Ranked variants of a minibinder against lmo1058

The target is the bacterial UPF0223 protein lmo1058.

Target sequence: MEYSYPLNPDWTTEEMTIVVQFLEAIERAYEKGIDTLELKEKYRAFKQVVPAKGEEKRIGIDFEKASGYSAYKVMQLVKNATTSKIKMQP

Starting binder: LRKILEIAKDTLRLATEVLEIAKAAGDGSKDAKELIKSAENAQAAVVNAFKDAKDLEAKENLKLQGKNFIKALSKMPKFDSYREEVEKTFQ

Backbone model:
Amino acid sequence: MEYSYPLNPDWTTEEMTIVVQFLEAIERAYEKGIDTLELKEKYRAFKQVVPAKGEEKRIGIDFEKASGYSAYKVMQLVKNATTSKIKMQP
Amino acid sequence: LRKILEIAKDTLRLATEVLEIAKAAGDGSKDAKELIKSAENAQAAVVNAFKDAKDLEAKENLKLQGKNFIKALSKMPKFDSYREEVEKTFQ
């Protein structure tokens, strides 16, 4: 059950940290739930590192292959959320 | 090992929270500067562990940077609850 995160070797350590924190937030959304505002803030930071939608989609697909967690589905739920917490179904 | 990735996840969250608090406080003391540096080093070690969960050098460095982070936390009483959480993470 160990998996590697899909990190770009061209990123700085700071950029990698931002991406890792977003992917960890996706895991929390499936596992225990995560504060909606916290997830939105981490996504916004992630988009500054990965502004291109194509690369965002590739990272999300690669992460889902490794983890089983869909960043796309989480962000779709966040887009329509009116609650303070996001919690995904398994 | 799944345990090392769980350590990395908890360490990243704790180091990030400590950095936010310490930087916002603007203490400027030697101990505060050492704490900030150790937290940044812990973040870097976590990132390397996430890049390759099976890399033995990354795992050993994570443990080393965790120990250094704990030492720096122990010098600042206002972070004592964070020190306890980081210690628990590495047990």

Every structure and outcome here is a computational prediction, with no laboratory measurement behind it.

1. Q: K9N shortens a lysine in the binder's first helix and removes its charge. The start has no reliable pose, so the lysine's contacts are unknown. Briefly: K9N and predicted binding? A: Impairs it. The variant cannot be placed reliably either, so contacts cannot explain the drop. The start remains the running best.

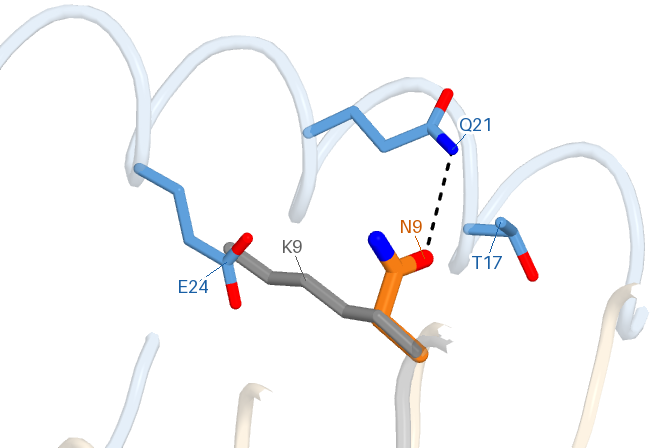
K9N near target T17, Q21 and E24, with the old binder overlaid on the new pose, the old side chain gray, the new one orange and target residues blue. Here and below, any dashes link polar atoms that lie close in one sampled model; the description keeps to bonds found in a majority of the models.

2. Q: F50, in the binder's second helix, also has unknown contacts. Does F50M do anything to predicted binding at all? A: Yes, it strengthens it greatly. M50 lies against target Y5 and V20, and its backbone hydrogen-bonds to that of Y5. Flexible methionine probably fits where a rigid ring keeps the backbones apart. F50M is carried forward.

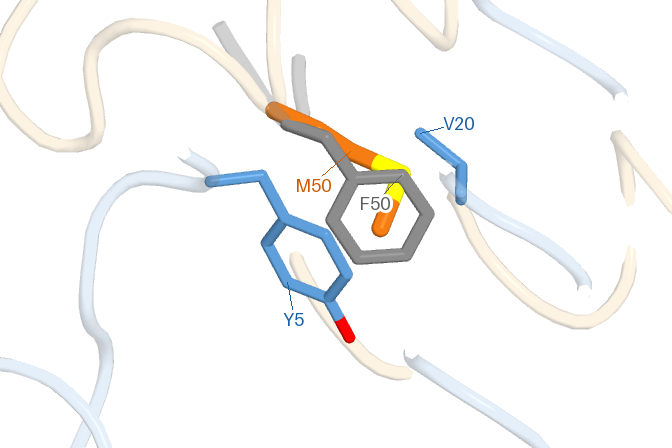
F50M beside target Y5 and V20.

3. Q: L12, in the binder's first helix, rests on target T17 and V20. Will L12F let the binder engage the target more strongly? A: No, it is predicted to engage far less strongly. The pose becomes uncertain, perhaps because the larger ring cannot fit against the target helix. Leucine stays.

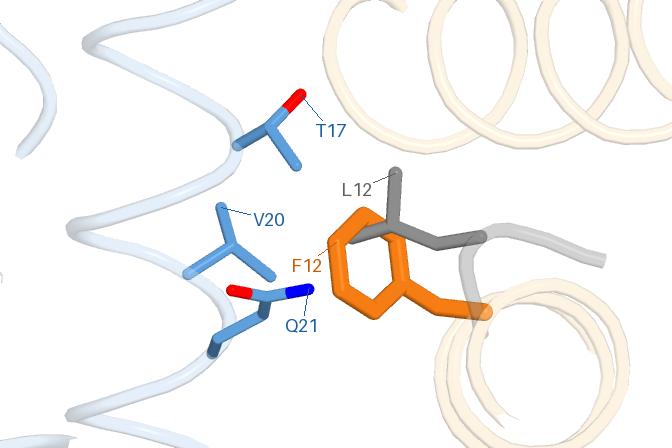
L12F near target T17, V20 and Q21.

4. Q: V47, in the binder's second helix, touches target M16. Which direction does predicted binding move with V47L? A: Nowhere; it stays about flat. L47 keeps M16 and adds target T13, which binder Q43 now also contacts. There seems to be room for leucine but little reward, and valine stays.

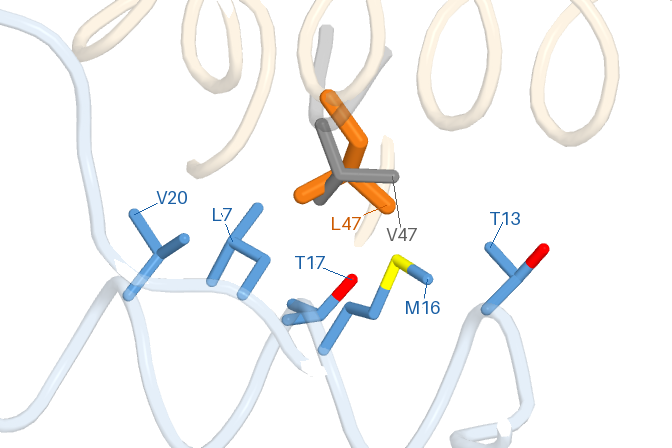
V47L among target L7, T13, M16, T17 and V20.

5. Q: Binder E40, in the second helix, grazes target T13. In a binder loop, D52 grazes target S4, while A53 touches target Y3 and has a backbone hydrogen bond with S4. Briefly: E40A, D52E and A53Q together, and predicted binding? A: They impair it severely, leaving no dependable pose. Glutamine may crowd the target's N-terminal stretch, but no substitution is isolated. All are dropped.

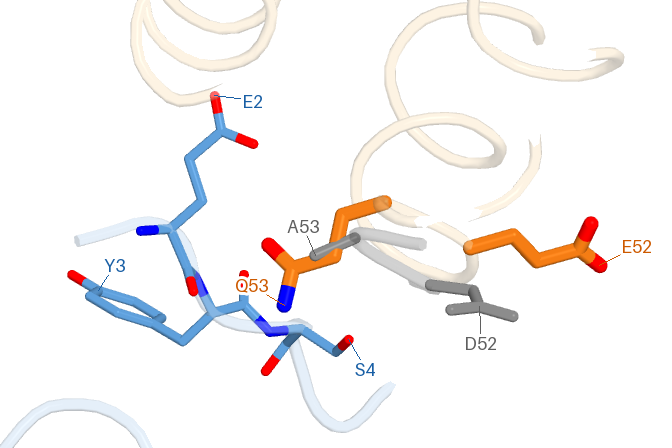
A53Q and D52E, overlaid on the earlier pose, beside target E2, Y3 and S4.

6. Q: Binder T16, in the first helix, brushes target T17 and Q21. In the second, V47 meets target M16 and K51 meets target L7. Do T16R, V47H and K51I do anything to predicted binding at all? A: Yes, they weaken it greatly, and the binder's placement becomes unclear. Larger polar groups or a branched isoleucine might fit poorly, though their effects cannot be separated. None is kept.

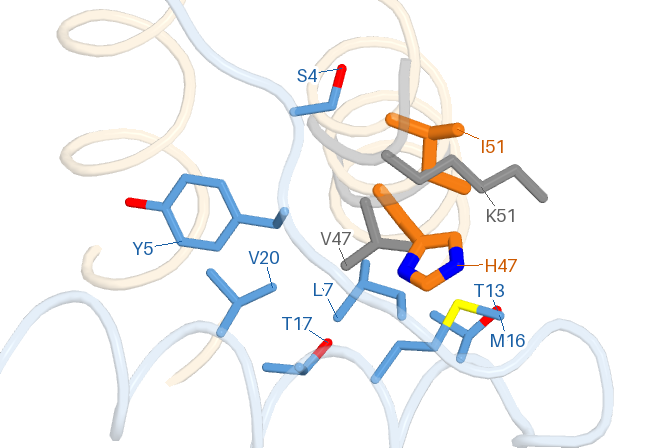
V47H and K51I, overlaid on the earlier pose, near target L7, T13 and M16.

7. Q: Binder loop residue A53 touches target Y3 and has a backbone hydrogen bond with S4. Will A53P let the binder engage the target more strongly? A: No, about as strongly in the prediction. Proline contacts target E2, Y3 and S4 without that bond. Binder K3 gains contact with target E2, and binder L5 and K9 with target Y5, but binder K59 loses its salt bridge to E2. Gains and losses may cancel, and alanine stays.

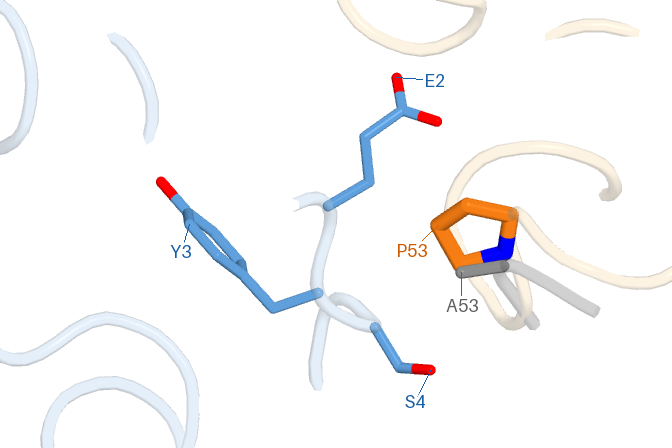
A53P beside target E2, Y3 and S4.

8. Q: K51, in the binder's second helix, leans on target L7. Which direction does predicted binding move with K51M? A: Upward. M51 keeps L7 and also reaches target P9 and M16. This nonpolar patch likely suits methionine better than charged lysine. K51M joins the running best.

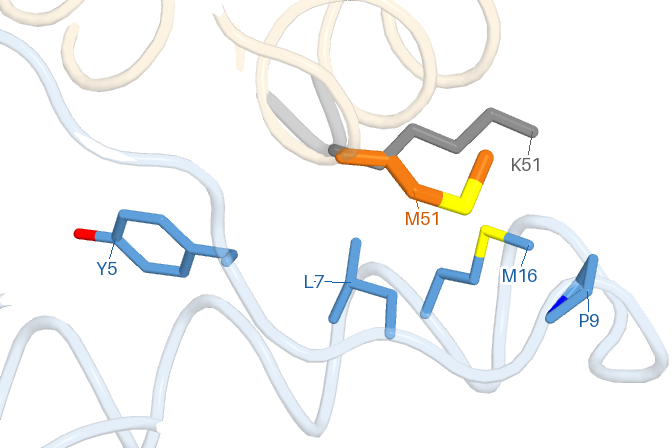
K51M among target Y5, L7, P9 and M16.

9. Q: Binder L1, at the N-terminus, and V46, in the second helix, make no lasting target contact, while A53 meets target Y3 and S4. Briefly: L1S, V46A and A53P together, and predicted binding? A: They improve it. P53 again spans target E2, Y3 and S4, and target E2 again trades binder K59 for K3. Binder K9 hydrogen-bonds to target Y5, and M51 gains a backbone hydrogen bond with target S4. Since A53P alone is neutral in variant 7, the gain may come from its companions or from the combination with M51. All three are carried forward.

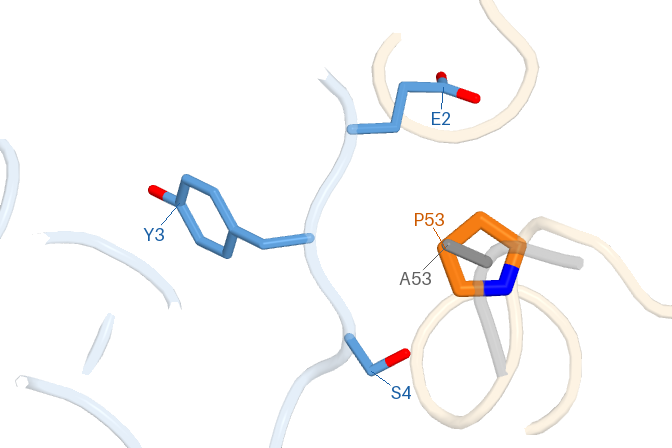
A53P with target E2, Y3 and S4.

10. Q: Binder R13, in the first helix, has no consistent target partner. In the second, Q43 skims target T13 and T17, and V47 touches target M16. Do R13E, Q43A and V47Y do anything to predicted binding at all? A: Yes, they weaken it sharply. E13 hydrogen-bonds to target Q21, A43 touches T13 and Y47 keeps M16. Binder L12 gains target M16 and binder T16 hydrogen-bonds to target T17, but binder M51 loses M16. Tyrosine may displace that methionine, though the contacts do not clearly explain so large a drop. None is kept.

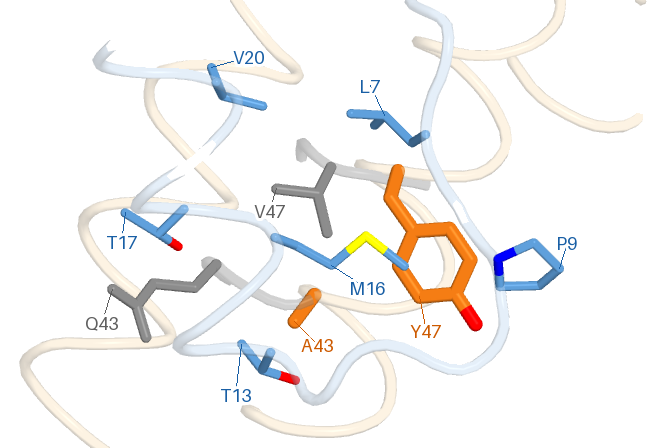
V47Y and Q43A near target T13, M16 and T17.

11. Q: Binder M50 sits against target Y5 and V20, pairing backbones with Y5. Will M50S let the binder engage the target more strongly? A: No, it is expected to engage less strongly. Serine keeps both interactions with Y5 but misses V20. Binder K9 loses its hydrogen bond to Y5, while binder L5 gains target Y3. Methionine's nonpolar reach appears to matter, and it stays.

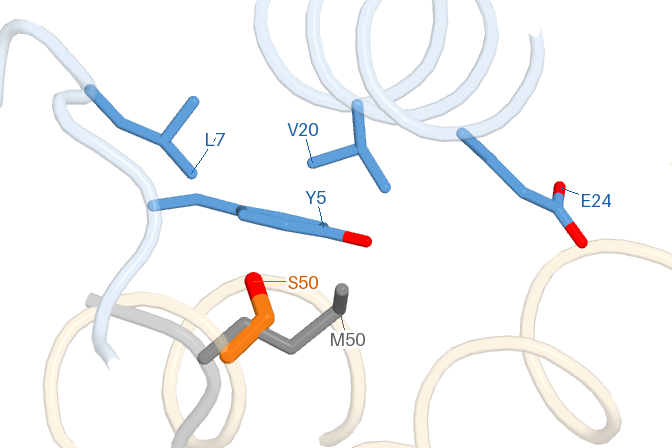
M50S among target Y5, L7, V20 and E24.

12. Q: Binder L12 contacts target T17 and V20, M50 contacts target Y5 and V20, and P53 contacts target E2, Y3 and S4. Which direction does predicted binding move with L12Q, M50T and P53N? A: Steeply downward. No trustworthy pose remains. Making these packing residues polar plausibly costs too much hydrophobic contact, with each one's share unknown. The running best stands.

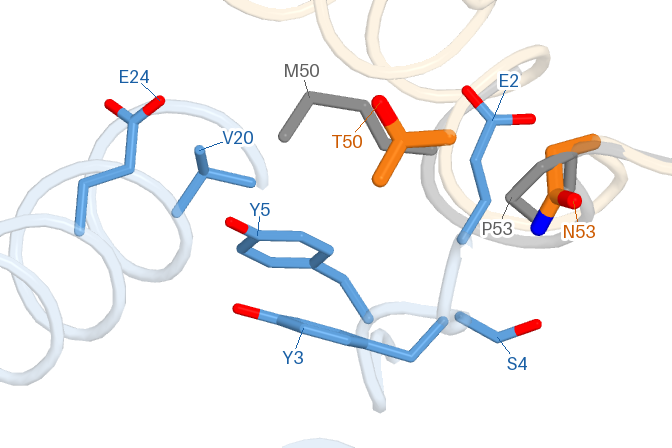
M50T and P53N, overlaid on the earlier pose, near target Y3, S4, Y5 and V20.

13. Q: Binder K9 meets target Y5, E24 and E27, M51 meets target S4, L7 and M16, and D52 brushes target S4. Briefly: K9N, M51I and D52S together, and predicted binding? A: They impair it greatly. The pose is unresolved. Losing lysine's charge or methionine's reach could contribute, but this variant cannot apportion the effect. All are discarded.

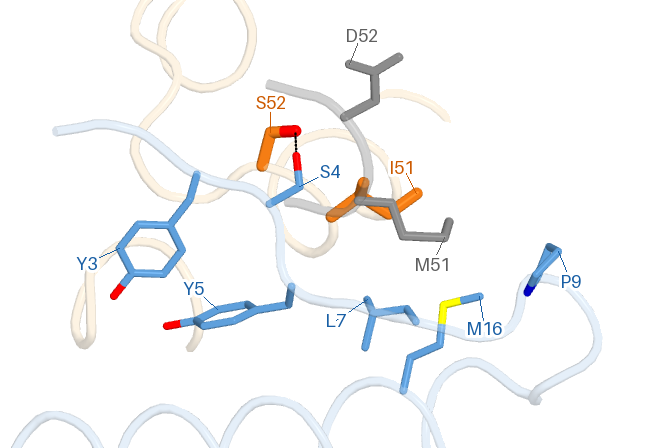
M51I and D52S near target S4, L7, P9 and M16.

14. Q: Binder R13 lacks a stable target contact, V47 touches target M16, and M50 touches target Y5 and V20. Do R13N, V47F and M50K do anything to predicted binding at all? A: Yes, they weaken it greatly. N13 grazes target Q21 and E24, and F47 spreads over target T13, M16, T17 and V20. K50 keeps methionine's contacts and adds a salt bridge to target E24. However, binder L5 and K9 lose target Y5, and K9 loses its salt bridge to target E27. These losses may outweigh the new contacts, whichever substitution causes them. None is kept.

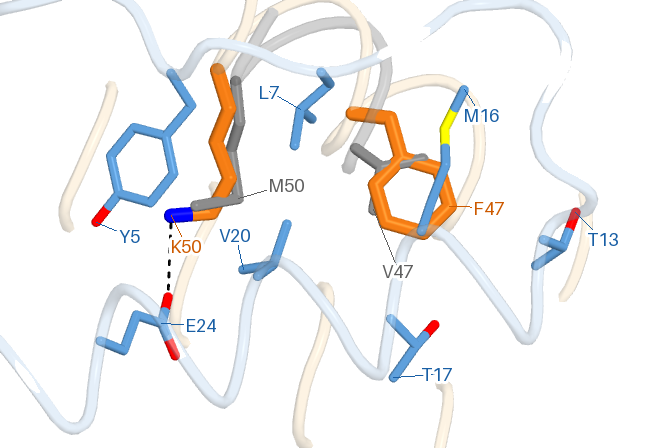
M50K and V47F among target Y5, M16, V20 and E24.

15. Q: Binder K9 hydrogen-bonds to target Y5, lies along E24 and forms a salt bridge with E27. Will K9N alone let the running best engage the target more strongly? A: No, far less strongly, as modelled. N9 only grazes E24, and binder L5 loses Y5. Asparagine is probably too short for these contacts and lacks the charge this acidic patch favors. Lysine stays.

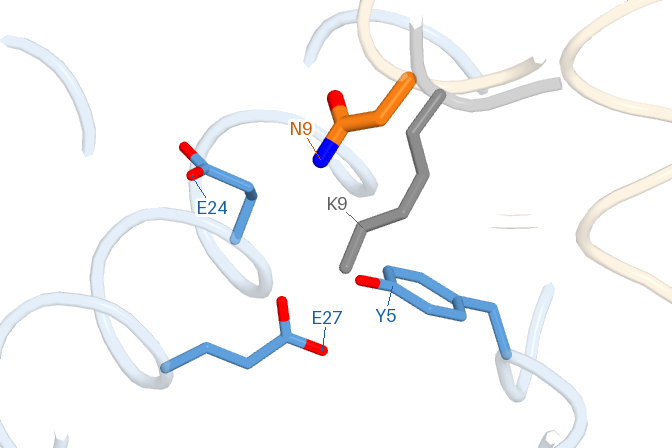
K9N beside target Y5, E24 and E27.

16. Q: Binder M50 pairs backbones with target Y5 and nestles against Y5 and V20. Which direction does predicted binding move with M50W? A: Far downward. As with the starting phenylalanine, no reliable pose emerges, suggesting that bulky rings do not fit here. Methionine stays.

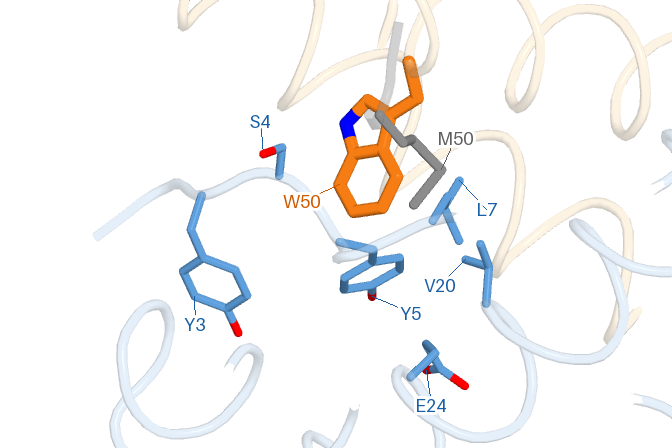
M50W near target Y5, L7, V20 and E24.

The overall best is variant 9, carrying L1S, V46A, F50M, K51M and A53P. It ranks far above the start, and its interface is predicted with confidence.

Final binder: SRKILEIAKDTLRLATEVLEIAKAAGDGSKDAKELIKSAENAQAAAVNAMMDPKDLEAKENLKLQGKNFIKALSKMPKFDSYREEVEKTFQ

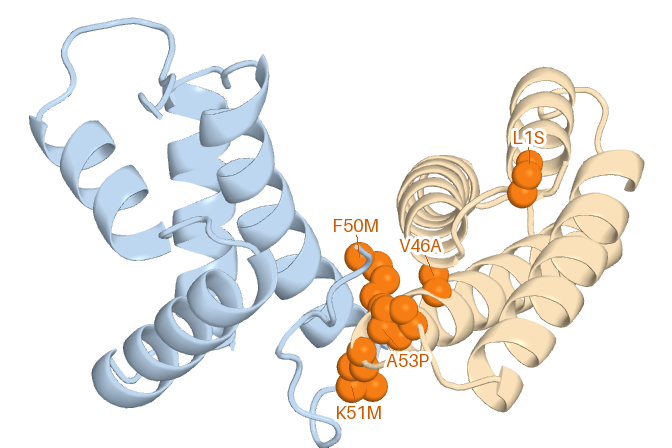
The whole final complex, with the target pale blue, the binder pale orange and side chains that differ from the start as orange spheres.

The predictions favor a binder that holds both the target's N-terminal stretch and the helix beside it. Binder I4 and L5 make backbone hydrogen bonds with target E2, M51 with target S4, and M50 with target Y5. Flexible nonpolar methionines suit binder position 50, against target Y5 and V20, and position 51, against target L7 and M16. Position 12 favors leucine against target T17 and V20, and position 9 a long, positive lysine reaching target Y5, E24 and E27. Valine or leucine serves at 47, and alanine or proline at 53.

The predictions disfavor aromatic rings at 12 and 50, serine at 50 and asparagine at 9. Rings at 47 are suspect, though tested only alongside other substitutions. Extra contacts are no sure gain, especially when those of binder K9 or M51 are lost in exchange.